# Redesigning a minibinder for a PAS domain-containing protein

The target is a PAS domain-containing protein from Gammaproteobacteria.

Target sequence: MENYALLAFRHAPTPIVVLSYRRIKALNDAFANLFGYTHDELLNQSMQKLFPSVEDFEKIGKEALTGLGLQTNRHYCDERFMRHKTGEIFWATTHGRTLTPDDPFKLAIWHFEKKPQVLSESQLTAREAQIAQYVV

Starting binder: DIIKKFAKIVLELFKLVRKAIKNGKNEESLKEALSIFKPYYHELKRLAKASNSEENEEAKELLEIARDLMAILQNALQKVKEKEEEEKQ

All structures and outcomes here are computed, not measured in experiments.

## L11V and E61K

In the binder's first helix, L11 rests against the target's E128, I131 and A132. In its third, E61 forms a salt bridge with the target's R127 and a hydrogen bond with Y134. With both replacements, the starting design is predicted to remain the better binder. V11 no longer reaches E128, and K61 finds no steady partner, plausibly because lysine cannot pair with arginine.

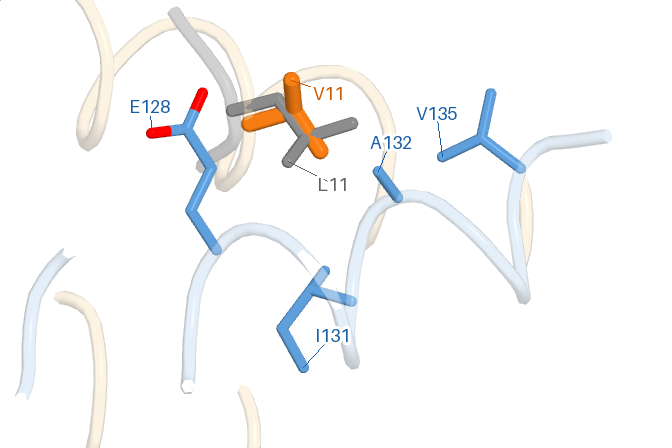
L11V beside target E128, I131 and A132, with the old side chain gray, the new one orange and target residues blue. Throughout, dashed lines are the polar contacts of just the one model drawn; some don't hold up in repeat predictions, and the text doesn't count them.

## F14V, K25E and R67Y

F14, in helix 1, lies against target L119, L124, R127 and E128. Loop residue K25 pairs with target E121, and R67, in helix 3, touches W91. The takeaway: predicted binding deteriorates sharply. No reliable complex emerges, so the cause is unclear, though E25 would bring like charges together.

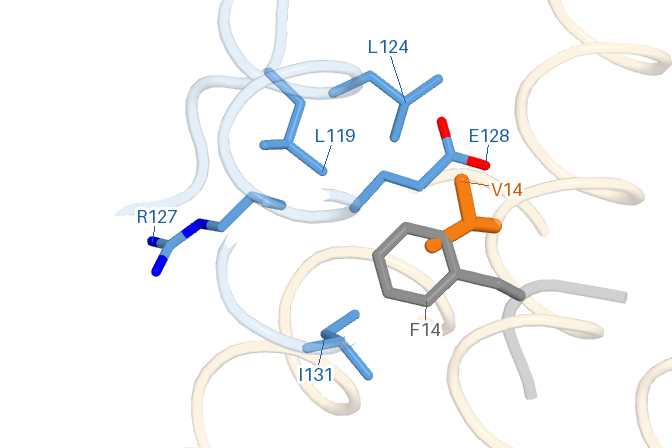
F14V with target L119, L124, R127 and E128.

## K4R, K25I and K81I

K4, in helix 1, touches target V135, K25 pairs with E121, and K81, in helix 3, grazes S53. I'd call this variant a heavy loser for predicted binding. R4 adds a hydrogen bond to V135's backbone, but neither isoleucine holds a contact. Losing the E121 salt bridge may contribute.

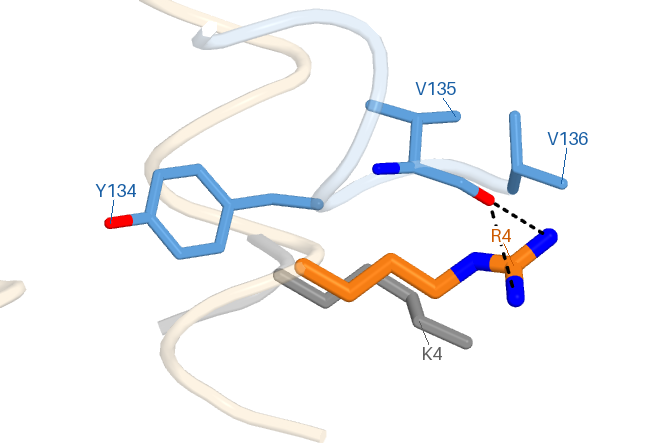
K4R near target Y134 and V135.

## A7M and D68V

A7, in helix 1, touches target Y134. D68, in helix 3, sits against the target's Q117–L119 loop and hydrogen-bonds to its backbone. Make these replacements and predicted binding goes far down. The model cannot place the binder confidently. Valine's side chain cannot hydrogen-bond, which may matter here.

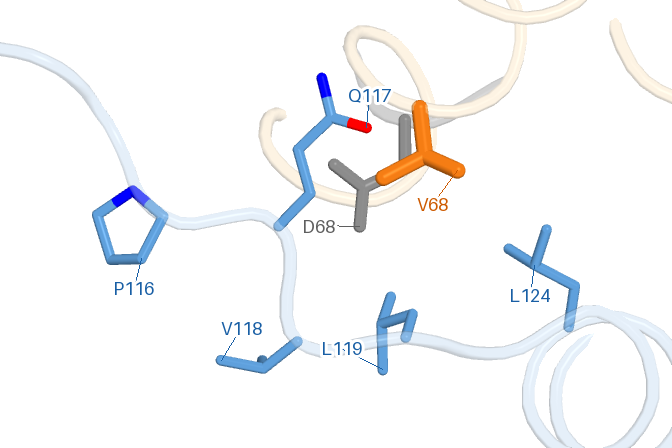
D68V with target Q117, V118 and L119.

## E58K and A71V

Both sit in helix 3, with E58 against target Y134 and A71 against F81. If they go ahead, the running best is predicted to be outperformed. K58 keeps Y134, while V71 lightly brushes F81, I89, W91 and Q117. Binder E64 and R67 gain contacts with target V118 and P116, so a better-seated loop may explain the gain. Both replacements carry forward.

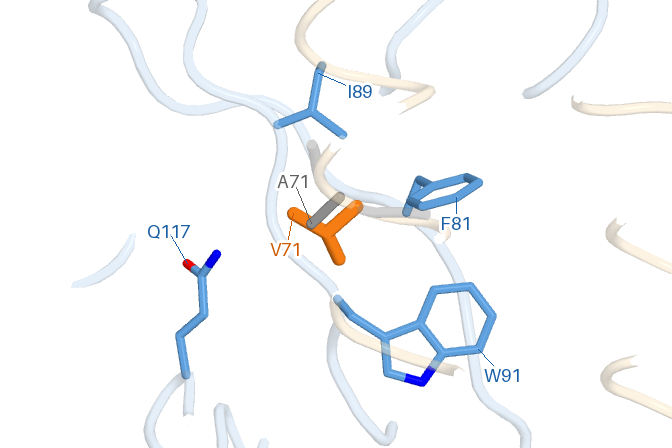
A71V among target F81, I89, W91 and Q117.

## K4I, K8M and F14N

In helix 1, K4 and K8 touch target V135, and F14 covers L119, L124, R127 and E128. Here, modelled binding deteriorates badly. M8 keeps V135, while I4 only grazes it. N14 hydrogen-bonds to E128 and L124's backbone, probably a poor trade for nonpolar packing.

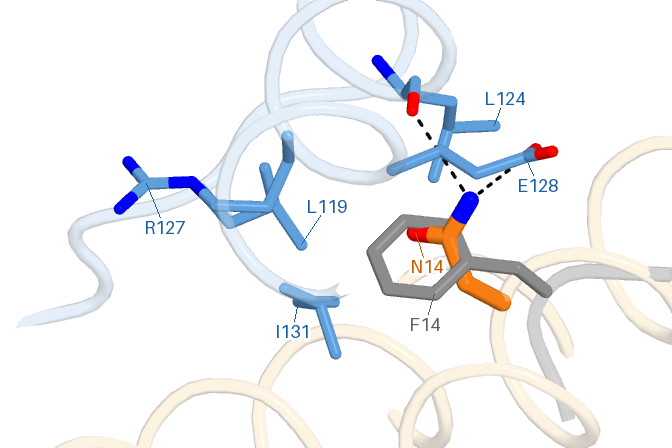
F14N with target L119, L124, R127 and E128.

## K58W and L62Y

In helix 3, K58 and L62 both touch target Y134, and L62 also meets I131. I'd call this pair a big predicted loser. Neither new ring holds Y134, and binder E61 loses its hydrogen bond to it. The added bulk may disturb this corner.

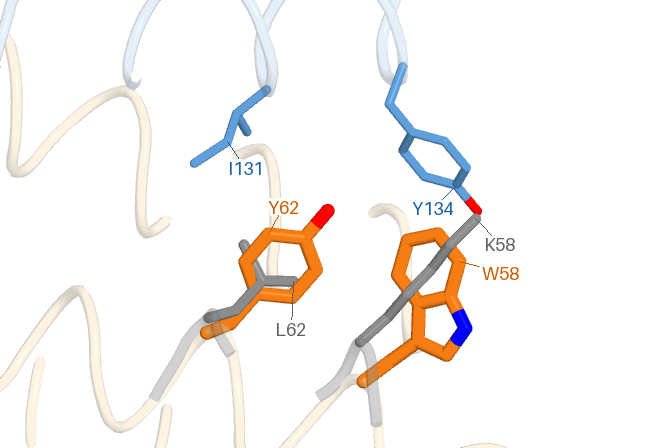
L62Y and K58W near target I131 and Y134.

## F14E and R67N

F14 occupies the target's L119/L124 patch, while R67 touches W91 and hydrogen-bonds to P116's backbone. With these replacements, expected binding drops steeply. There is no dependable pose to inspect, but glutamate would put a negative charge beside nonpolar residues and target E128.

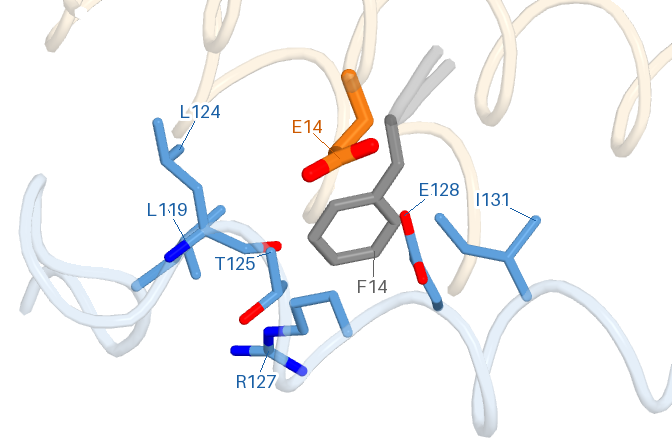
F14E with target L119, L124 and E128.

## V10P, F14W and K58I

V10, in helix 1, grazes target I131, F14 covers L119 and L124, and K58 touches Y134. The running best is predicted to stay far ahead. I58 keeps Y134, but P10 has no steady contact, and W14 trades L119, L124 and R127 for I131. Proline probably strains the helix, and tryptophan may be too large.

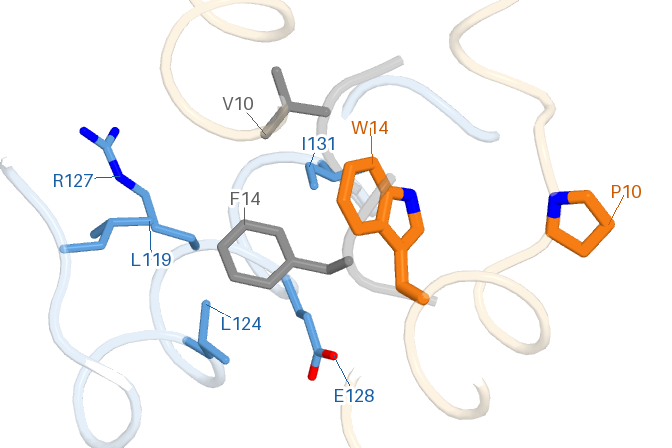
F14W and V10P near target L124, E128 and I131.

## Y41V and M70F

Y41, in helix 2, hydrogen-bonds to target E79 and touches W91. M70, in helix 3, lies against F81 and W91. The takeaway is a large fall in predicted binding. Both positions lose W91, and binder K45 loses its salt bridge to E79, likely loosening the hold on the target's strands.

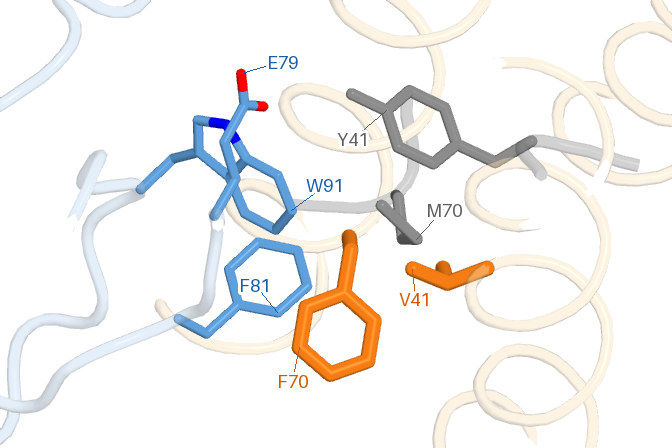
M70F and Y41V with target E79, F81 and W91.

## L11T and D68L

L11 now touches target I131 and A132, while D68 bonds to the backbone of V118 and L119. I'd count this variant a major loser in the predictions. No convincing complex forms. Putting a polar group on a nonpolar patch and removing one from the loop could both hurt.

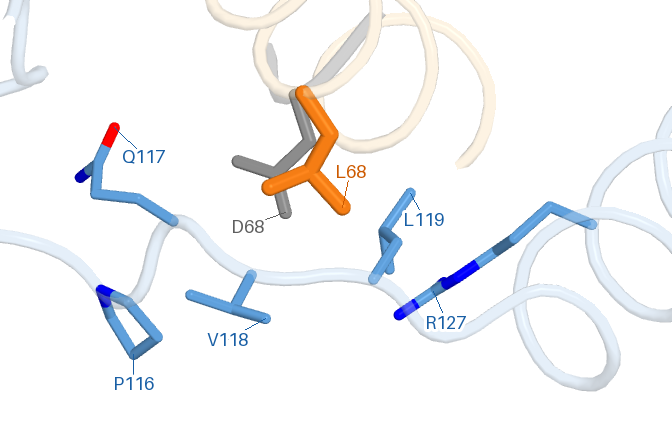
D68L with target Q117, V118 and L119.

## K4R and D68S

K4 rests on target V135, and D68 holds the Q117–L119 loop. Make these two replacements and predicted binding goes up. R4 bonds to V135's backbone. S68 keeps a hydrogen bond to V118's backbone and bonds to Q117 through its own main chain. Unlike valine or leucine, serine is small and polar, which may suit this loop. Both are kept.

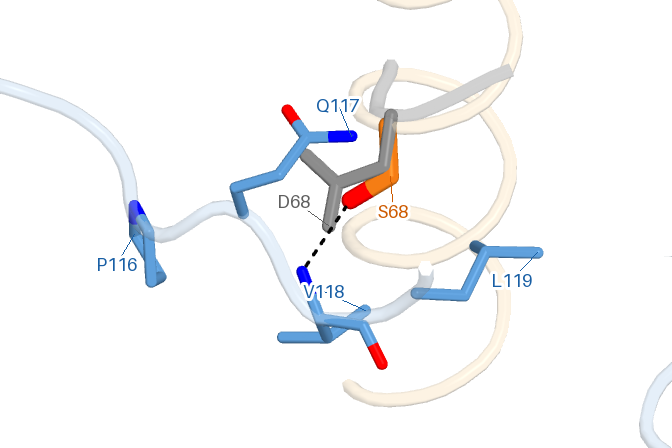
D68S with target Q117, V118 and L119.

## E61W and Q78H

E61 hydrogen-bonds to target Y134. Q78, in helix 3, bonds to P52's backbone and touches I89. If these go ahead, the running best remains the better predicted binder. W61 spreads across R127, Q130, I131 and Y134, and H78 bonds to R83. The new contacts apparently do not repay the two original hydrogen bonds.

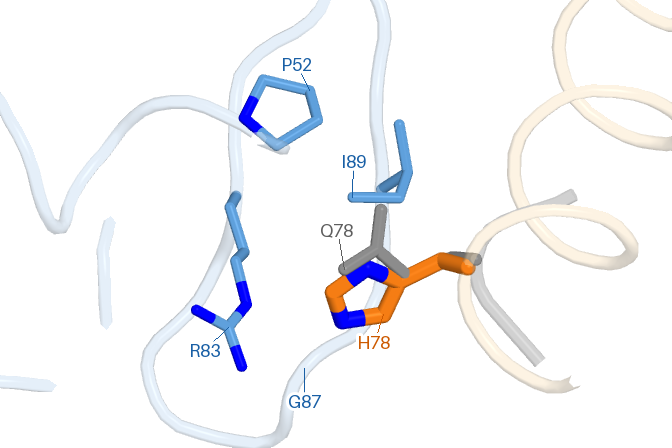
Q78H with target P52, R83 and I89.

## I72A and K81Y

In helix 3, I72 lies along target L119, S120 and E121, while K81 grazes S53. Here, computed binding deteriorates greatly. Y81 settles against S53, but A72 loses its contacts and binder F14 slips off L119 and R127. Alanine may be too short to support the loop.

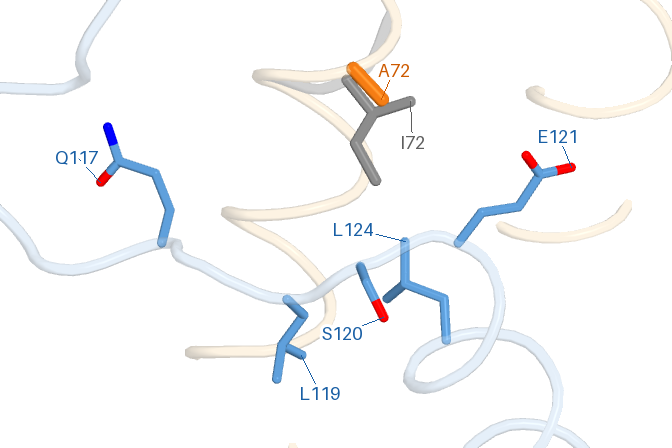
I72A with target L119, S120 and E121.

## A7V and I65V

A7 touches target Y134, and I65, in helix 3, meets R127 and I131. I'd call this pair neutral for predicted binding. V7 adds I131 and V135, while V65 gives up R127, so the changes may cancel. Neither is kept.

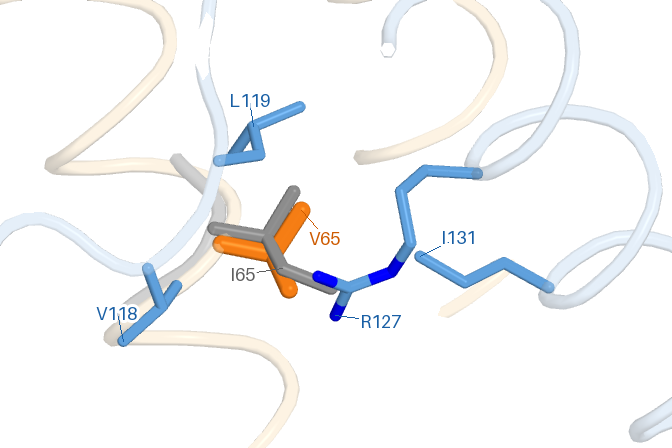
I65V near target R127 and I131.

## L11I, F14I and R67Y

L11 touches target I131 and A132, and F14 covers L119, L124, R127 and E128. R67 rests on W91, close to the target's similarly charged K115. With all three replacements, predicted binding rises. I11 adds E128, I14 retains L124 and E128, and Y67 lies against W91, K115 and P116. Removing charge repulsion may help, although R67Y also appeared in a much poorer variant, and no single replacement can claim the gain. All three carry forward.

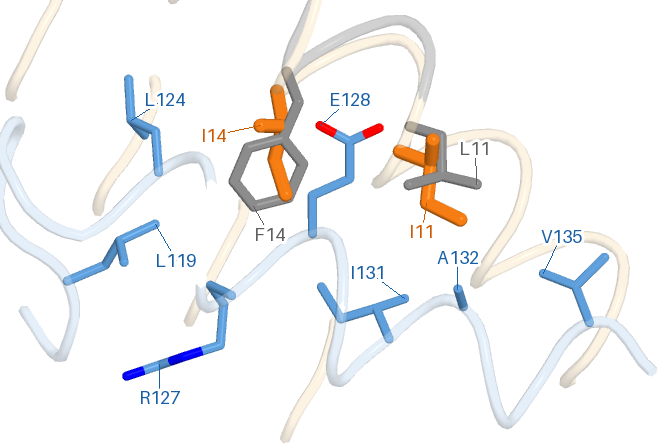
F14I and L11I with target L124, E128, I131 and A132.

## R4K, K8L and E64Q

R4 bonds to target V135's backbone, K8 touches V135, and E64, in helix 3, meets P116 and V118. This variant is predicted to roughly match the running best. K4 and L8 still touch V135, and Q64 keeps V118, suggesting some tolerance at these positions. None is kept.

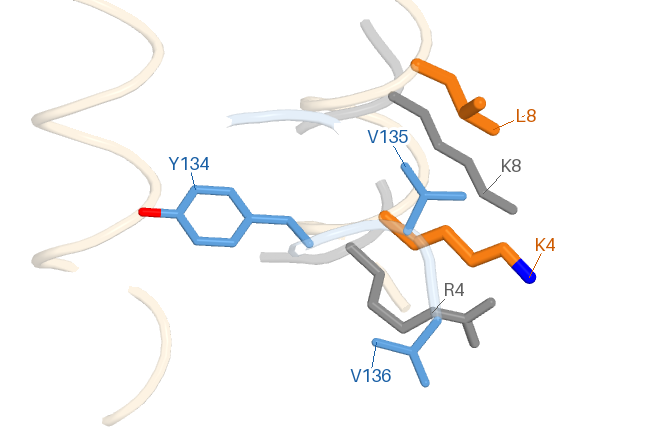
R4K and K8L near target Y134 and V135.

## R4K, R18K and Q78F

R4 bonds to target V135, R18 in helix 1 pairs with E128, and Q78 bonds to P52 and touches I89. The takeaway: predicted binding deteriorates severely. K18 keeps the salt bridge, but K4 and F78 lose their hydrogen bonds, and F78 leaves I89 for R83. Since R4K appeared in a neutral variant, suspicion falls on the other two.

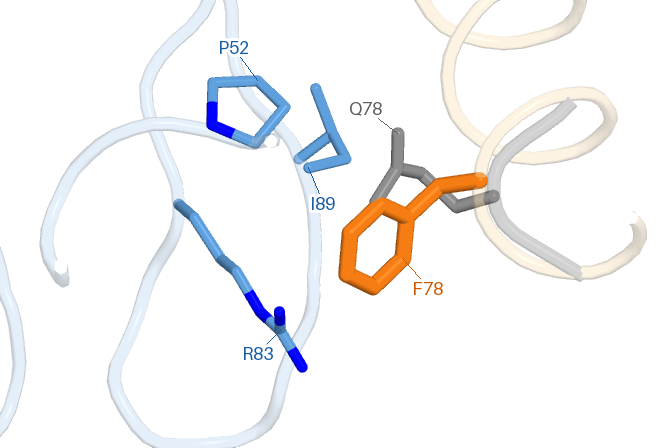
Q78F with target P52, R83 and I89.

## What this target wants

The overall best carries K4R, L11I, F14I, E58K, R67Y, D68S and A71V, and is predicted to bind far better than the start.

Final binder: DIIRKFAKIVIELIKLVRKAIKNGKNEESLKEALSIFKPYYHELKRLAKASNSEENEKAKELLEIAYSLMVILQNALQKVKEKEEEEKQ

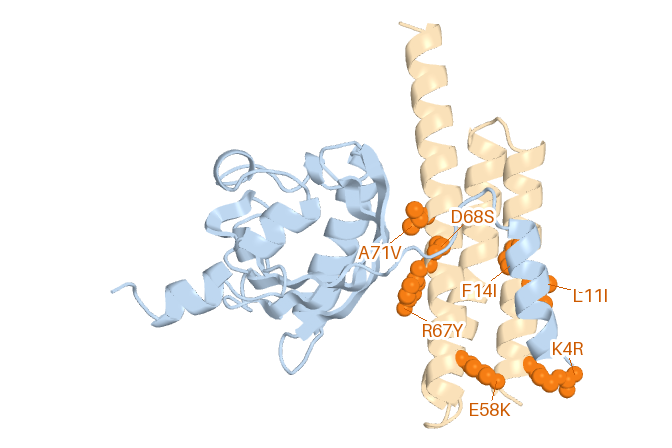
The final complex, with the target pale blue, the binder pale orange and changed side chains as orange spheres.

Against the target's L124–V135 helix, the predictions favor medium-sized nonpolar side chains at binder positions 11, 14, 62 and 65. They also favor polar partners around them, with R18 for target E128 and E61 for Y134.

Along the target's K115–E121 loop, they favor tyrosine at binder position 67, a small polar residue at 68, valine at 71 and isoleucine at 72. On the target's strands, binder Y41, K45 and M70 hold E79, F81 and W91, while Q78 links I89 to the P52 loop.

The predictions disfavor polar residues at binder positions 11 and 14, valine or tryptophan at 14, and nonpolar residues at 68. Variants with proline in helix 1, rings at 58, 61, 62 or 78, or a replacement for K25 or K81 also fared poorly. Because replacements always came in groups, each preference remains an inference.